Side-chain changes in a minibinder against APOBEC-3G

The target is the DNA dC->dU-editing enzyme APOBEC-3G: MEATPALEARPLMDEDTFHKNFSQELMPHKTYLCYEVELQEDDAWIPVDEFKGFLRNQGADTLEPRCHAELCLLELIPSWELDKERHYRVTCFISWSPCPDCASQLAAFLGKNSHLSLRVFASRIYTKLAGYETGLRQLQAAGAQITIMTSEEFEYCWKTFVDHQGTPFLPWADMDVNYQRQSMTLETILQNQEN

The starting binder is: GAEELAALSAAEQDGLVDRLIREKGRGGPEVARLYRTLKLYLREFRAIIASPRSSEAERRYARRLLYIYLDDIGENLAYR

A model of the two together, with the target as the first chain:
């Protein structure tokens, strides 16, 4: 993936891709990540619209070693040539929370880049790999804010990153139940200091 | 693909979810709960599609969701 020139229109996610990947009742195999960047000016966050878009992981069947969406983002950030004397907040809306390897690499990246802070809003917690809980704690300890997407974040992503063509966002029926369940799970993980 | 799965009967589609529960429900109680919820959603979408009270926009949306949900089910049945 190449760095995006500032003059090109941002690619938008199609409606079906958003529904399949961010609907919490489904189990997609791909991860999608919507990102945006804000510059800190005094007491306000100023959008940096040229660094806004979405990424996906590459298929496992390629011969090239490919990255999860989070790692693709880490390769992209240096190309933005952000001013290291200023402070930026990167916000990620991600369809699956980071796996342990991605969490470790995100944490290391934050440690090396004090001009950046990170907020992660996950649709679902990825629980299929051992160590996922420790990875999330490691990422939080590195300074990242981690939370579960609410209807507010889903609607924002629909409006901002989806080629919706004027179609309003329609929430899925158990969105509030999923939020409460996933948030309880995440809170338990992040407060647990054993191991 | 998803077009073939959408052509199945309601009982056959529900049967696909029953297979997911048997084959993938060992991923834990949360995974099993999600798959049981899918069956309820498939039934809801089919009801909207079949109802004479549904608007054409509602039917179109329910058909899109049914297609998306069946695609996910098929993918997860094929995934090792």

Every structure and every shift in binding described here is computed by a model, not measured.

The binder's Tyr41, on helix 3, lies against the target's Glu25 and Ala173 and hydrogen-bonds to Asp174. What happens on changing Tyr41 to Arg? The variant comes out ahead in the prediction and becomes the running best. Arginine forms a salt bridge with Glu25 while still resting against it. A long, positive side chain probably suits this acidic patch well enough to outweigh the loss of the tyrosine's hydrogen bonds and of a contact between binder Tyr35 and target Met27.

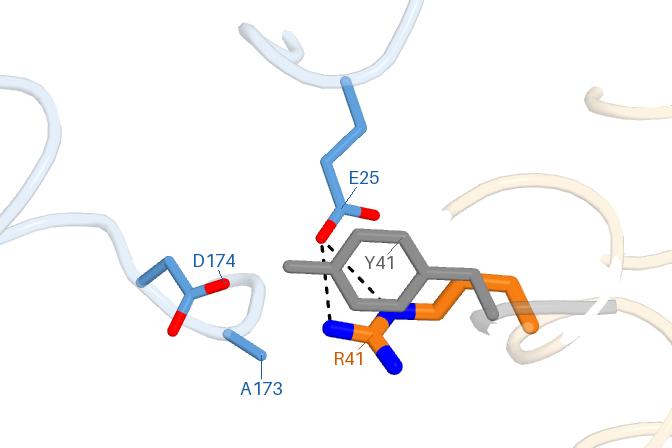
Tyr41 to Arg, with the old side chain in gray, the new one in orange and the target's Glu25, Ala173 and Asp174 in blue. Dashes in these pictures mark polar contacts in a single prediction; a bond that most other predictions lack is treated as absent in the text.

On helix 4, the binder's Tyr69 hydrogen-bonds to the target's Glu25 and touches Leu26. How does Tyr69 to Asn fare? The modelled interaction gets far weaker, so tyrosine stays. The model cannot place this variant with confidence, leaving no new contacts to interpret. Asparagine may be too short to reach the tyrosine's partners.

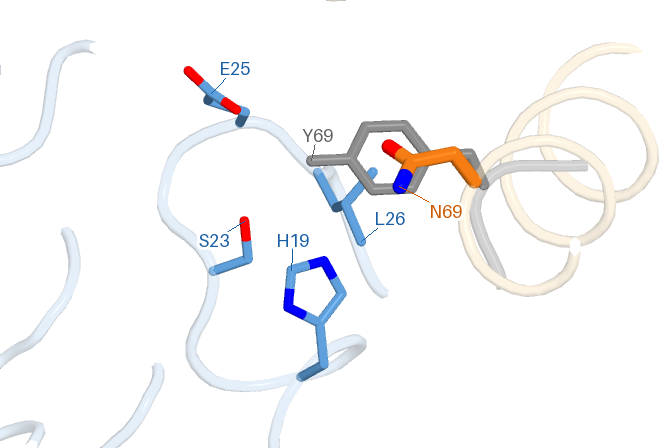
Tyr69 to Asn, with the target's His19, Ser23, Glu25 and Leu26.

Leu38, on the binder's helix 3, only grazes the target's Glu25 and Leu26. What does Leu38 to Gln do? The change is computed to be favorable and is carried forward. Glutamine hydrogen-bonds to the backbone of Glu25 and settles against Leu26. Its amide seems to supply a partner for the target loop's backbone, which leucine's hydrocarbon side chain cannot do.

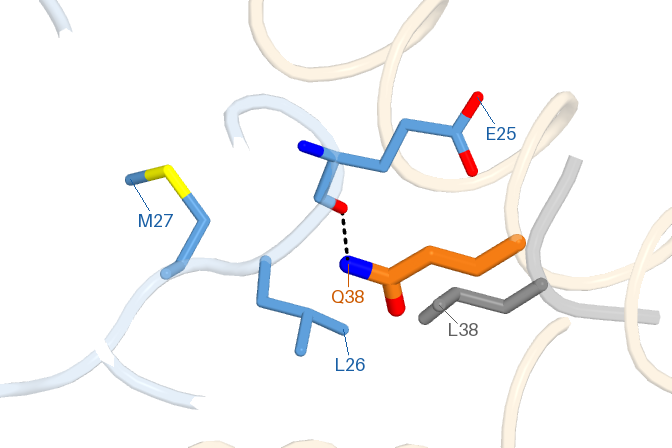
Leu38 to Gln, beside the target's Glu25, Leu26 and Met27.

The binder's Asp71, on helix 4, makes a salt bridge with the target's Lys20. Does Asp71 to Gln alter the prediction? It stays about level, and the running best keeps aspartate. Glutamine lies against Lys20 without pairing charges. The bridge appears dispensable, perhaps because the binder's Glu75 also pairs with that lysine.

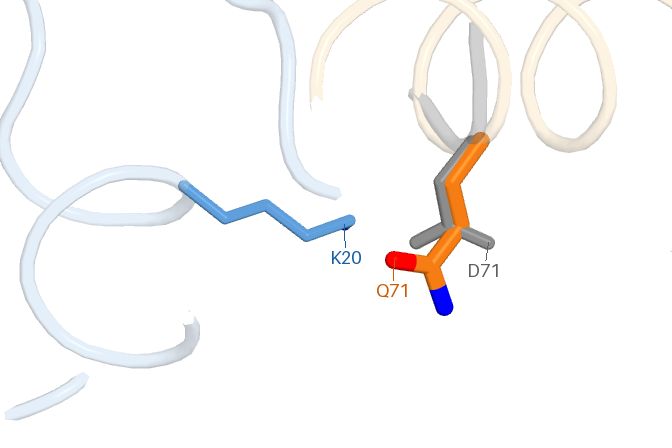
Asp71 to Gln, with the target's Lys20.

Further along helix 4, Asn76 hydrogen-bonds to the target's His29 and to the backbone of its Met27. What follows from Asn76 to Asp? The variant is a poorer predicted binder and is set aside. Aspartate keeps the bond to His29 but loses the one to Met27, and the binder's Asp72 stops resting against Met27. A likely reason is that asparagine can donate a hydrogen bond to a backbone carbonyl, whereas charged aspartate can only accept.

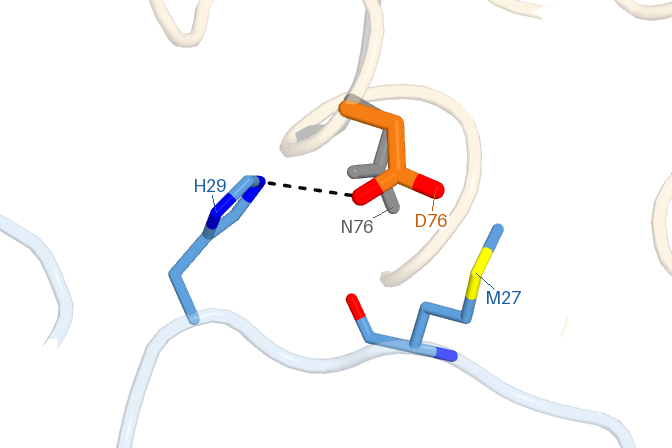
Asn76 to Asp, with the target's Met27 and His29.

Arg64, on the binder's helix 4, touches the target's Glu15 and forms salt bridges with it and Asp16. Where does Arg64 to Lys land? Predicted binding is essentially unchanged, and arginine remains. Lysine preserves the bridges and leans on Asp16, suggesting that this acidic stretch of target helix accepts either positive group.

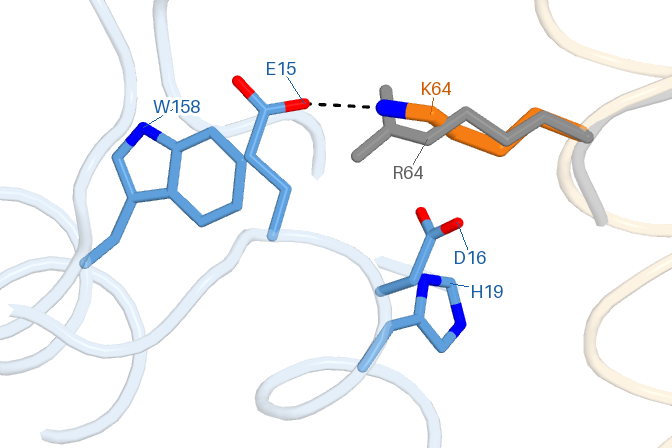
Arg64 to Lys, among the target's Glu15, Asp16, His19 and Trp158.

In the running best, Arg41 lies against the target's Glu25 and pairs with the charges of Glu25 and Asp174. What is the effect of Arg41 to Pro? This variant is far less likely to bind, by the model, and is dropped. No reliable bound arrangement emerges, so any explanation rests on chemistry: proline removes the charge and, lacking a backbone amide hydrogen, may also distort helix 3.

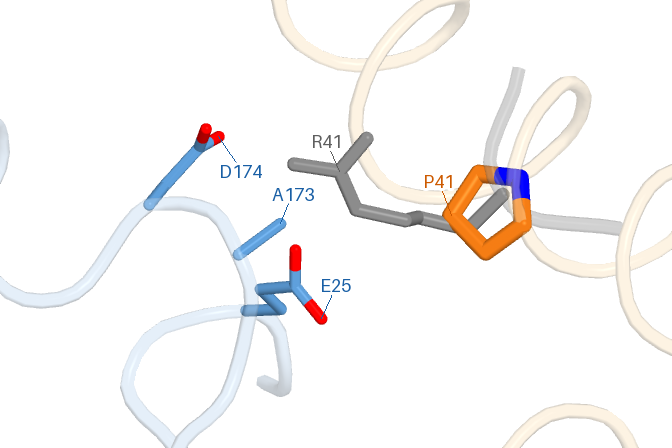
Arg41 to Pro, with the target's Glu25, Ala173 and Asp174.

The binder's Arg33, on helix 3, touches the target's Arg181, placing like charges close together. How does the model respond to Arg33 to Met? It rates the variant about the same, and the running best stands. Methionine makes no lasting contact with the target. Any repulsion may be mild, or its relief may be offset by the lost contact.

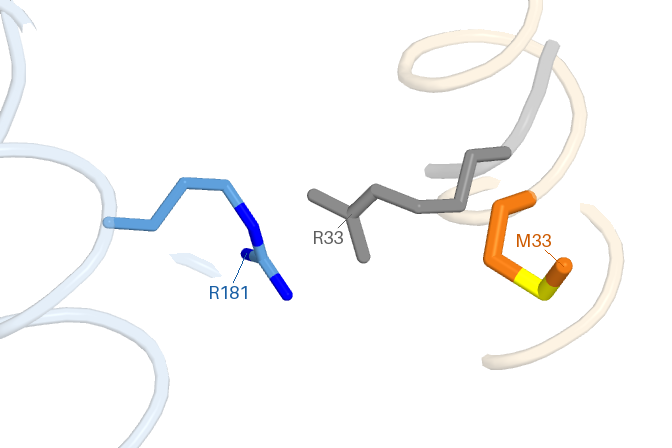
Arg33 to Met, with the target's Arg181.

What about Arg33 to Gln, which replaces that same neighbor of the target's Arg181 with a polar, uncharged residue? The change is computed to be neutral and is not kept. Glutamine also finds no steady partner. With charged, greasy and polar side chains faring alike, position 33 seems to contribute little.

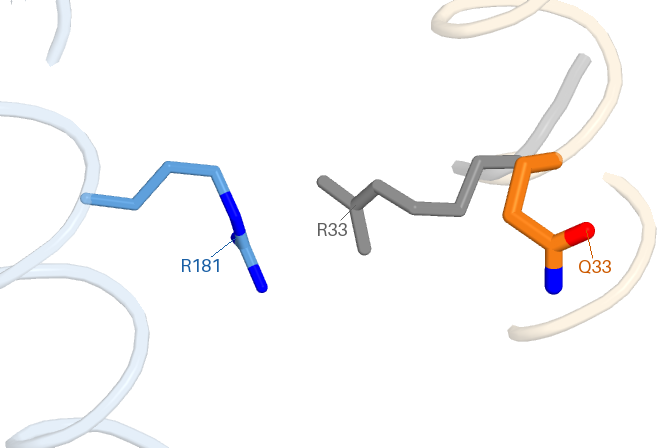
Arg33 to Gln, with the target's Arg181.

The binder's Arg41 still bridges to the target's Glu25 and Asp174. How does Arg41 to Asn compare? It comes out far behind in the prediction, and arginine is retained. Asparagine hydrogen-bonds to Glu25, but the salt bridges vanish, as does the contact of binder Thr37 with Glu25. Reach and charge probably both count here: tyrosine offers reach, arginine offers both, and asparagine offers neither.

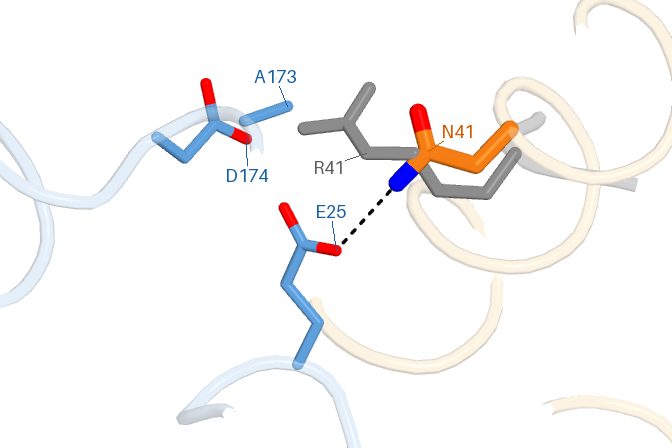
Arg41 to Asn, with the target's Glu25, Ala173 and Asp174.

Gly28 sits in a binder loop and has no consistent contact with the target. What comes of Gly28 to Asp? The modelled interaction gets stronger, making this the running best. Aspartate forms a salt bridge with the target's Lys128, and elsewhere binder Asp72 comes against target Lys20. The gain plausibly comes from engaging a charge that glycine has no side chain to reach.

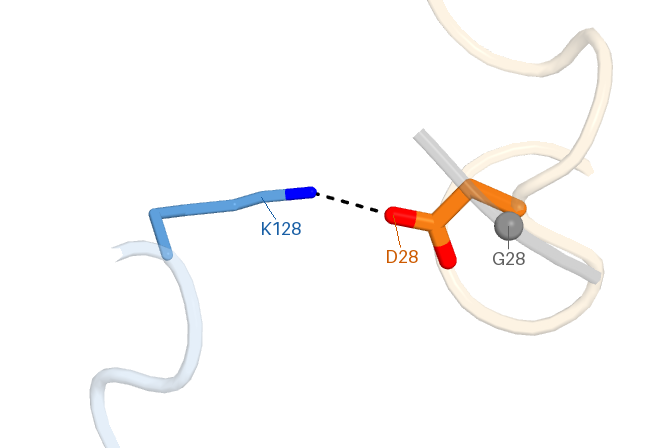
Gly28 to Asp, with the target's Lys128.

The binder's Asp72, on helix 4, now touches the target's Lys20, Leu26 and Met27 and hydrogen-bonds to the Met27 backbone. What does Asp72 to Leu bring? The variant is about as likely to bind, by the model, so aspartate stays. Leucine nestles against Leu26, Met27 and Pro28, while binder Tyr35 and Tyr69 gain contact with target Met27 and Glu25, respectively. Nonpolar packing may make up for the missing hydrogen bond.

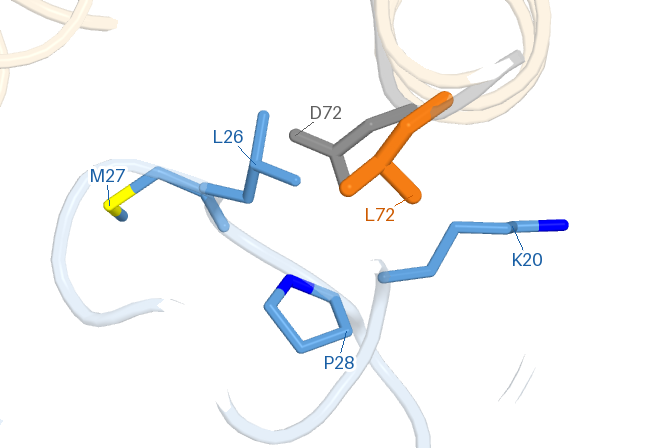
Asp72 to Leu, among the target's Lys20, Leu26, Met27 and Pro28.

The binder's Tyr69 continues to hydrogen-bond to the target's Glu25 and rest on Leu26. How does Tyr69 to Ile turn out? The change is computed to be unfavorable and is discarded. Isoleucine merely brushes Leu26, and packing is lost between binder Arg41 and target Glu25 and between binder Asp72 and target Lys20. Taken with the asparagine result, this suggests that the site prefers tyrosine's combination of a large ring and a polar tip.

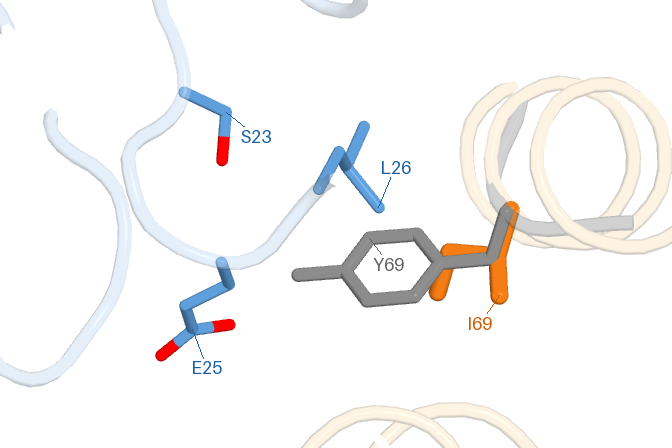
Tyr69 to Ile, with the target's Ser23, Glu25 and Leu26.

With the binder's Asp72 bonded to the target's Met27 backbone and touching Lys20, Leu26 and Met27, what does Asp72 to Arg do? It gives a much poorer predicted binder, and the running best is unchanged. Arginine touches Lys20 and Leu26 but loses Met27, and binder Glu75 loses its salt bridge to Lys20. Since leucine is tolerated, the likely trouble is a bulky positive group beside Lys20, with nothing replacing the hold on Met27.

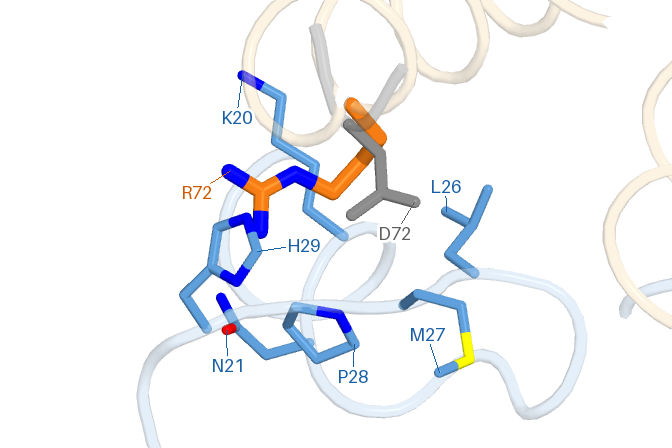
Asp72 to Arg, with the target's Lys20, Asn21, Leu26, Met27, Pro28 and His29.

The binder's Asn76 still hydrogen-bonds to the target's His29 and Met27 backbone. How does Asn76 to Asp fare now that the binder carries Asp28? The modelled interaction gets weaker again, and asparagine stays. The His29 bond survives, but the backbone bond goes, along with the packing of binder Asp72 on Met27. Binder Val31 and Tyr35 gain contact with Met27, apparently too little to replace the amide's hydrogen bond.

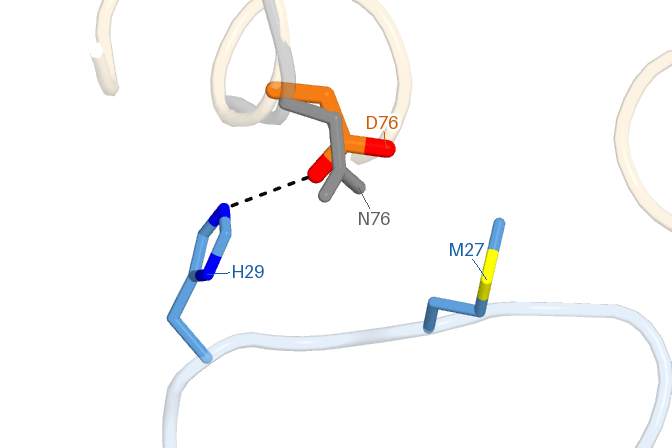
Asn76 to Asp, beside the target's Met27 and His29.

The best design overall combines Tyr41 to Arg, Leu38 to Gln and Gly28 to Asp. It comes out far ahead of the start in the prediction, and its interface is modelled with confidence.

Its sequence is: GAEELAALSAAEQDGLVDRLIREKGRGDPEVARLYRTQKLRLREFRAIIASPRSSEAERRYARRLLYIYLDDIGENLAYR

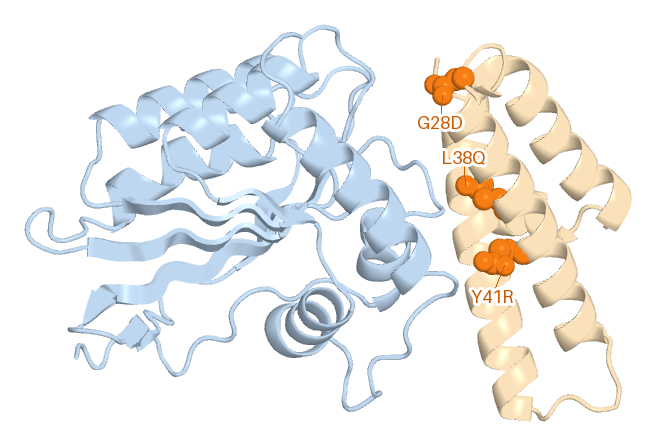
The whole final complex, with the target in pale blue, the binder in pale orange and the side chains that differ from the start as orange spheres.

Against this target, the predictions favor a binder that grips the loop from Glu25 to His29 and pairs with nearby charges. On the binder, that means a long, positive side chain at 41 for the target's Glu25 and Asp174, tyrosine at 69 for Glu25 and Leu26, amides at 38 and 76 for the loop's backbone, and an acid at 28 for Lys128.

Binder position 72 takes aspartate or leucine, each of which keeps contact with the target's Met27. Position 64 accepts arginine or lysine, and the changes tried at 33 and 71 matter little. The predictions disfavor proline or a short, neutral side chain at 41, smaller replacements for Tyr69, arginine at 72 and aspartate at 76.